Engineer: What surface does this 80-residue minibinder cover? Its target is a bacterial carrier domain-containing protein.

Target: MTIEEKITLIAETLDTDQDNIKPDAELKSIEEWDSMGVISTIAMLDRKFGKILSAEQIEELKTVQDILNLMI

Starting binder: MSPEERDLREFLEALREAIESGDPREYFPEVMRYLRRFKKRHGIDESIIDMGGDYYLEGKEEELREFYAYLAELVEEVLQ

Predicted structure:
Amino acid sequence: MTIEEKITLIAETLDTDQDNIKPDAELKSIEEWDSMGVISTIAMLDRKFGKILSAEQIEELKTVQDILNLMI
Amino acid sequence: MSPEERDLREFLEALREAIESGDPREYFPEVMRYLRRFKKRHGIDESIIDMGGDYYLEGKEEELREFYAYLAELVEEVLQ
């Protein structure tokens, strides 16, 4: 999966404009990064990439790049 | 058909597929995308959304189907 496809999937997961999903973007600056967005992203990483995040790993997510690094 | 009505019908279709699926957790990301738009347009009690998230995280698949079924009732009410 290309980086562009991953960015599209993140934007779809959060139901937000792709322009908001740049690798260096801070998640806290994205309006849709709320409790719904967090659970949706956790579910996406679980179902699409087999990544099950601990509470500590969730707290460590600060940028879009942090999510991209898990999409392998 | 209006874009709003199309979105509601797509949401209802996704909910029905998720309920009938052998793996309702697979549908959770898609359902949540529709639910965000539904909440924005029509409102929904936050506690219902929180309950669905808890069912997902705890692996409570039957309860998750019940959550999807409740959402389908809400969407049907809007569609008439």

Analyst: A mostly helical patch, where the target's nonpolar Met36, Ile39, Ala43 and Met44 lie among Arg47 and the acidic Glu12, Asp15, Glu32, Asp34 and Asp46. All structures and outcomes here are computed predictions, not measurements.

Engineer: What do the binder edits E26D and E62D do?

Analyst: Glu26 forms a salt bridge with target Arg47, while Glu62 has no stable target contact. The mutant ranks far higher and becomes the current lead. Asp26 keeps the bridge, and binder Arg25 leaves target Asp46 to rest against Arg47. The shorter acid may position Arg47 better, though this pair alone cannot assign credit.

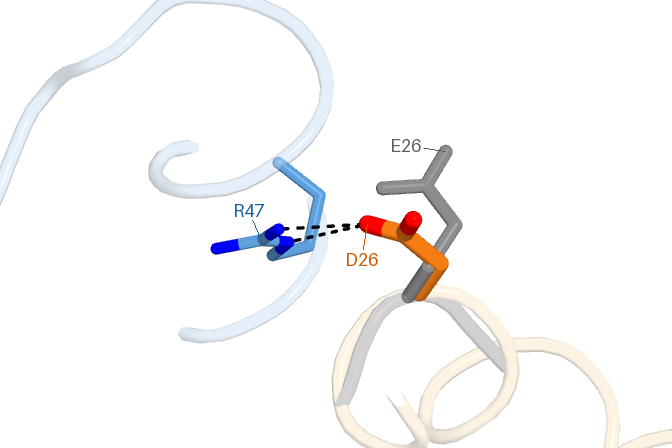
E26D beside target Arg47, with the old side chain gray, the new one orange and the target blue. These views use one predicted model apiece and draw its polar contacts as dashes; the text counts only contacts that most of the models share.

Engineer: And P29F with R36N?

Analyst: Pro29 touches target Ala43. Arg36 bridges to target Asp34, hydrogen-bonds to the Leu14 and Glu32 backbones, and lies against Met36. The predicted effect is negative. Phe29 reaches more target residues, but Asn36 only grazes the surface. Losing arginine's bonds may outweigh the added packing, or the ring may be too bulky.

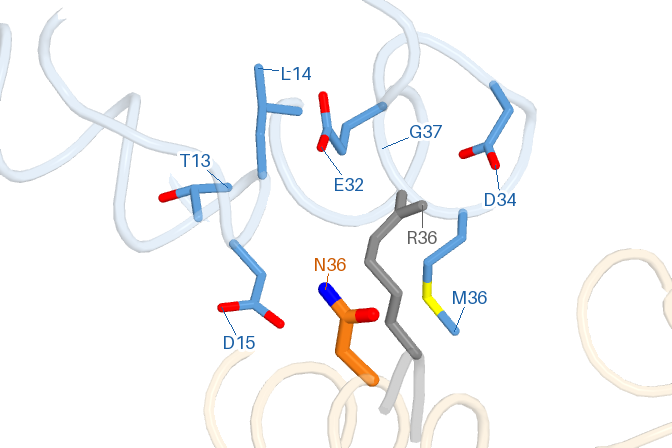
R36N among target residues including Leu14, Glu32, Asp34 and Met36.

Engineer: What about reverting position 62 with D62E?

Analyst: Asp62 makes no lasting target contact. The rank is essentially unchanged, so the current lead keeps it. Glu62 makes none either, which points to E26D as the source of the earlier gain.

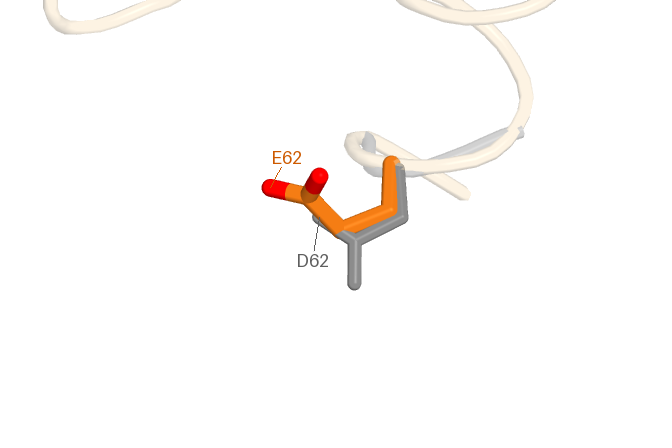
D62E, with no target residue close enough to show.

Engineer: How do F28Y and R37K fare?

Analyst: Phe28 sits against target Ile39 and Ala43, and Arg37 pairs with target Asp15. By the model, this mutant is far less likely to bind. Tyr28 adds contact with target Ser40, while Lys37 loses Asp15. The missing salt bridge or a hydroxyl in nonpolar surroundings could be responsible.

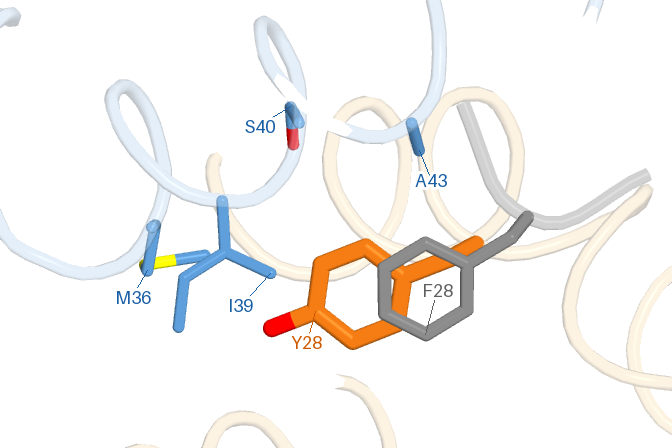
F28Y with target Met36, Ile39, Ser40 and Ala43.

Engineer: What does R36E do?

Analyst: It replaces the arginine that engages target Asp34 and the nearby backbone. The predicted effect is strongly negative. No reliable bound arrangement emerges, plausibly because glutamate loses those bonds and faces the target's acids.

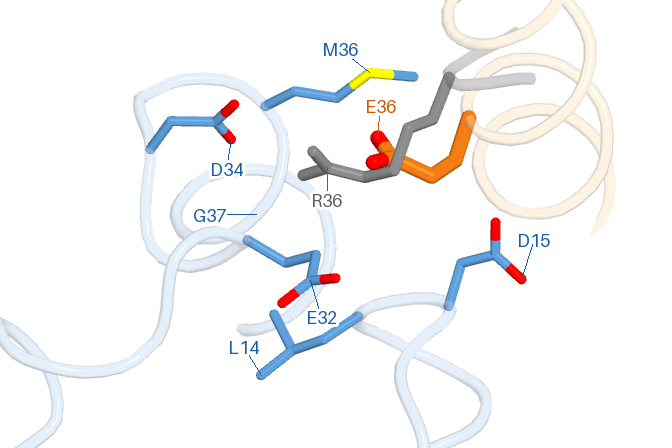
R36E near target Asp15, Glu32, Asp34 and Met36.

Engineer: And G53S with F67W?

Analyst: Gly53 just brushes target Ile39, and Phe67 has no regular target contact. This mutant ranks higher, so both edits join the current lead. Ser53 still only brushes Ile39 and Trp67 stays off the interface, so the contacts explain neither the gain nor which edit supplies it.

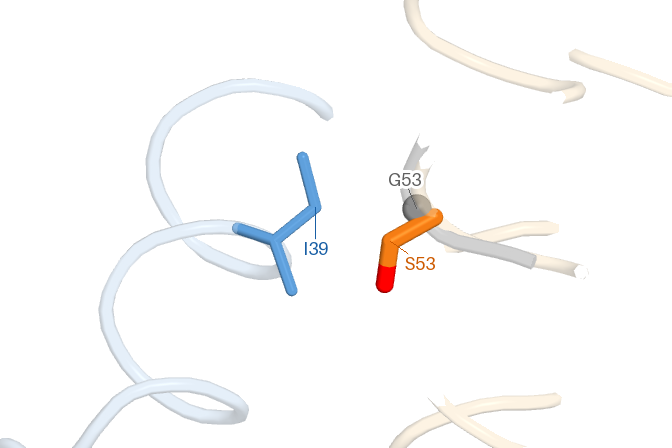
G53S beside target Ile39.

Engineer: What happens with R36Y and Y56E?

Analyst: Arg36 holds target Asp34 and the Glu32 backbone. Tyr56 lies against target Ala43 and Arg47 and hydrogen-bonds to Asp46. The mutant ranks far lower, and its placement is too uncertain to read contacts. Removing a positive charge and adding a negative one probably suits this acidic surface poorly, but the edits are not separated.

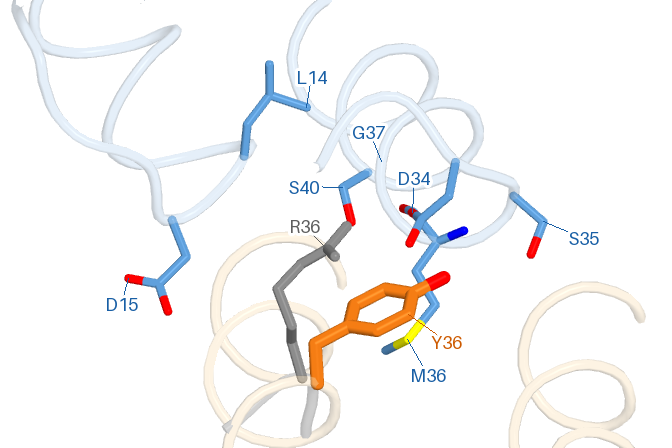
R36Y, overlaid on the earlier design's pose, near target Asp15, Asp34 and Met36.

Engineer: What about R37K alone?

Analyst: Arg37 forms a salt bridge with target Asp15. The predicted effect is large and negative. Lys37 keeps the charge but scarcely reaches Asp15, suggesting that arginine's length and broad tip matter. This edit could account for the earlier drop with F28Y, whose own effect remains unknown.

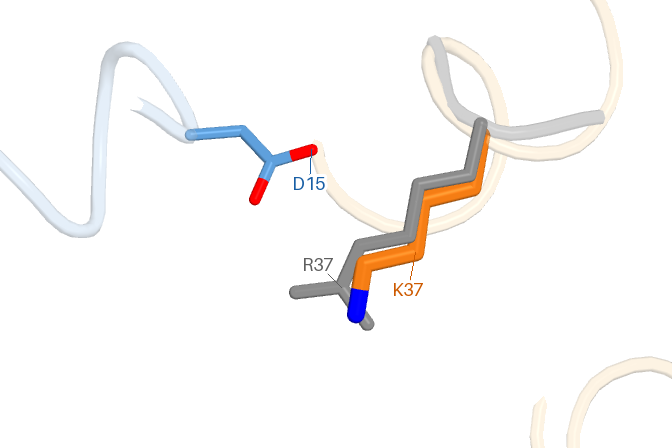
R37K beside target Asp15.

Engineer: And D50A with M51A?

Analyst: Neither Asp50 nor Met51, on the binder's third helix, consistently touches the target. The mutant ranks about the same and is not carried forward. The alanines also make no stable contact, so these side chains seem dispensable to the interface.

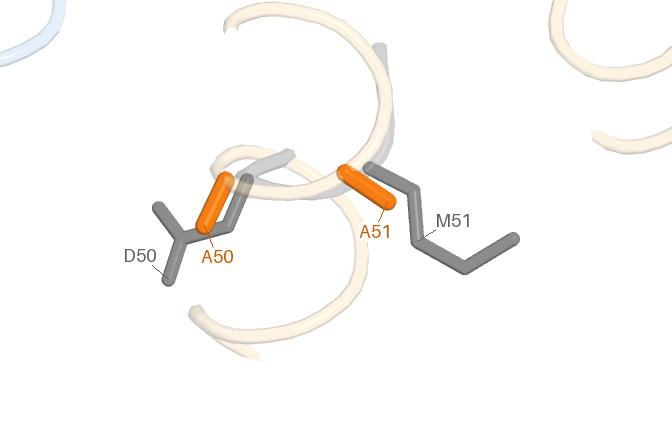
D50A and M51A, with no target residue close enough to show.

Engineer: How about D26L with R33E?

Analyst: Asp26 pairs with target Arg47, and Arg33 lies along target Glu12 and Asp15. Binding becomes much less likely, by the model. Leu26 hardly meets Arg47, Glu33 disengages, and binder Arg37 loses its bridge to Asp15. Each edit removes a complementary charge, so either could contribute.

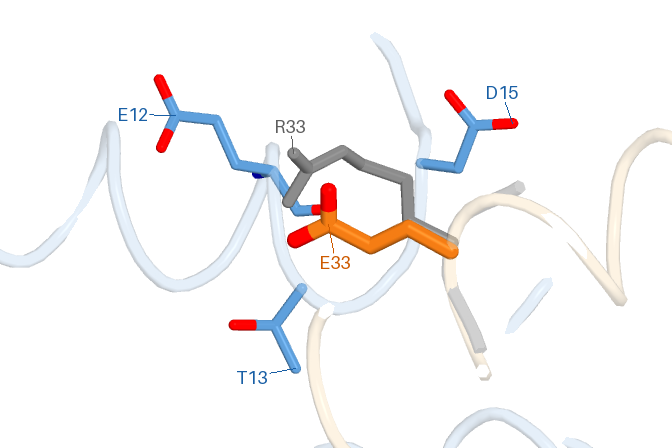
R33E with target Glu12, Thr13 and Asp15.

Engineer: What does D26E do by itself?

Analyst: It restores the starting residue in place of Asp26, the partner of target Arg47. The mutant ranks far lower. Glu26 now only skims Arg47, and binder Arg25 and Tyr56 lose their packing against it. Glutamate does form the bridge in the starting design, so aspartate's advantage probably lies in how it arranges this whole cluster.

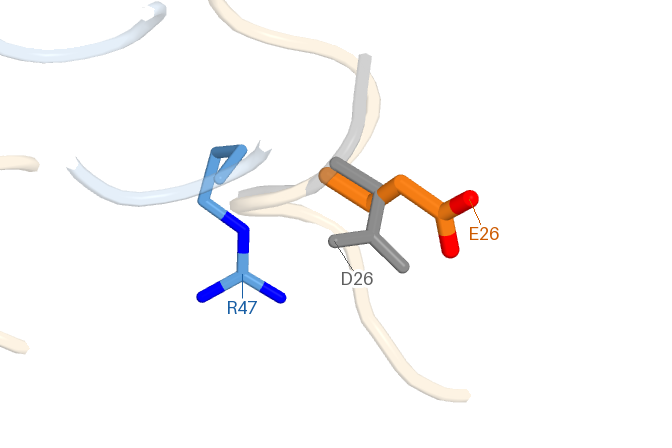
D26E beside target Arg47.

Engineer: And I49W?

Analyst: Ile49 rests against target Met36. The predicted effect is strongly negative. Trp49 keeps that contact and adds a hydrogen bond to target Ser35, so the contacts do not explain the drop. Its bulk may be hard to accommodate.

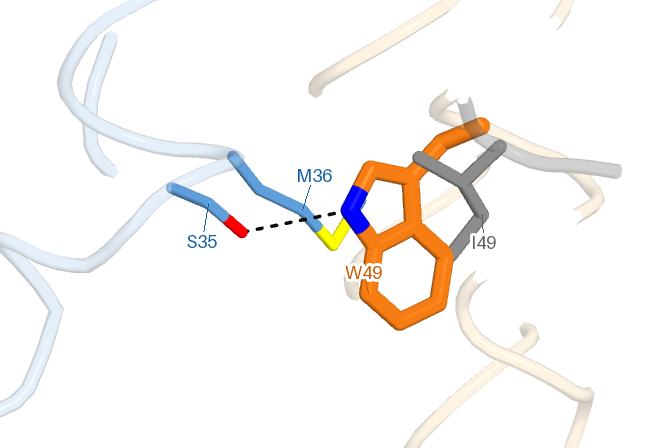
I49W with target Ser35 and Met36.

Engineer: Where does Y56H land?

Analyst: Tyr56 touches target Ala43 and Arg47 and hydrogen-bonds to Asp46. This mutant ranks lower. His56 retains the packing but loses the bond, probably because it lacks the reach of tyrosine's hydroxyl.

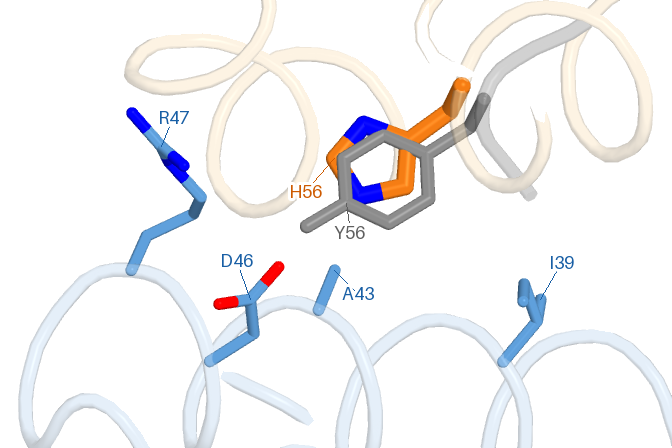
Y56H with target Ile39, Ala43, Asp46 and Arg47.

Engineer: What about R25D with M32I?

Analyst: Arg25 lies against target Arg47 despite their like charges, and Met32 meets target Met36. The model makes this mutant far less likely to bind. Asp25 has little contact with Arg47, while Ile32 keeps Met36 and adds target Ser40. Lost arginine packing or the stiffer, branched isoleucine might be the cause.

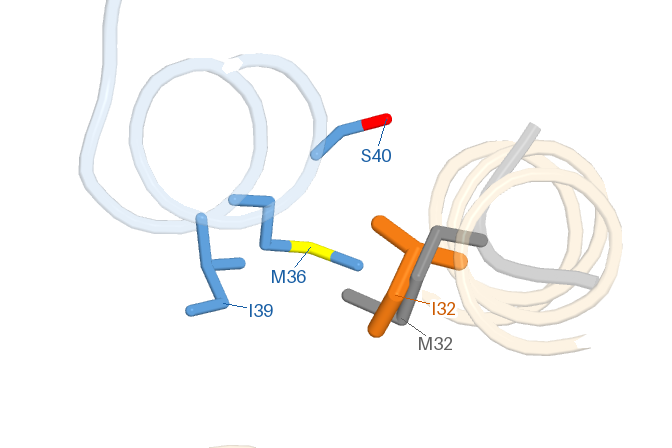
M32I with target Met36, Ile39 and Ser40.

Engineer: And P29V?

Analyst: Pro29, in the binder's second helix, touches target Ala43. The predicted effect is positive, making this the current lead. Val29 keeps Ala43 and adds target Thr13 and Met44, while binder Arg33 gains a hydrogen bond to the target's Glu12 backbone. Valine probably fills this space better. Phenylalanine also adds contacts here, but its pairing with R36N prevents a clean comparison.

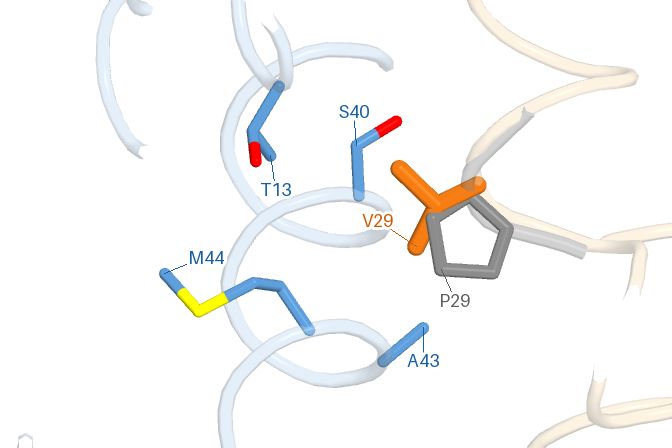
P29V with target Thr13, Ser40, Ala43 and Met44.

Engineer: What does S53L do?

Analyst: Ser53 lightly touches target Ile39. The mutant ranks far lower. Leu53 presses against target Ser35 and Ile39, but binder Phe28 loses target Ala43. The larger side chain may wedge the surfaces apart.

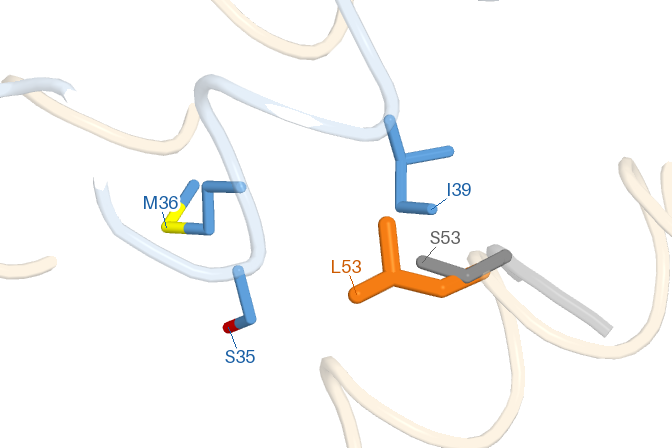
S53L with target Ser35, Met36 and Ile39.

Engineer: Which design is best overall?

Analyst: The one carrying E26D, P29V, G53S, E62D and F67W. It ranks far higher than the start, with a confidently predicted interface.

Final binder: MSPEERDLREFLEALREAIESGDPRDYFVEVMRYLRRFKKRHGIDESIIDMGSDYYLEGKEDELREWYAYLAELVEEVLQ

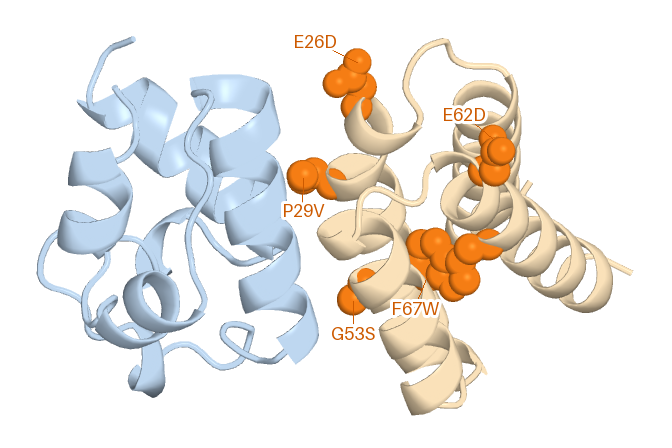
The final complex, with the target pale blue, the binder pale orange and side chains that differ from the start as orange spheres.

Engineer: So what does this target want from a binder?

Analyst: The predictions favor arginines at binder positions 36 and 37, facing target Asp34 and Asp15, a short acid at 26 for target Arg47, and tyrosine at 56 to reach target Asp46. Between these polar anchors, they favor moderate nonpolar side chains: Val29 against target Ala43 and Met44, and Ile49 against target Met36.

The binder's Phe28, Met32, Leu35 and Leu57 complete the nonpolar cover, with its Arg25 and Arg33 at the edges, though none is changed in isolation. The predictions argue against an acid at binder position 36, bulky replacements at 49 or 53, and even the mild-looking swaps to lysine at 37 or glutamate at 26. On this surface, a matching charge appears to need the matching length too.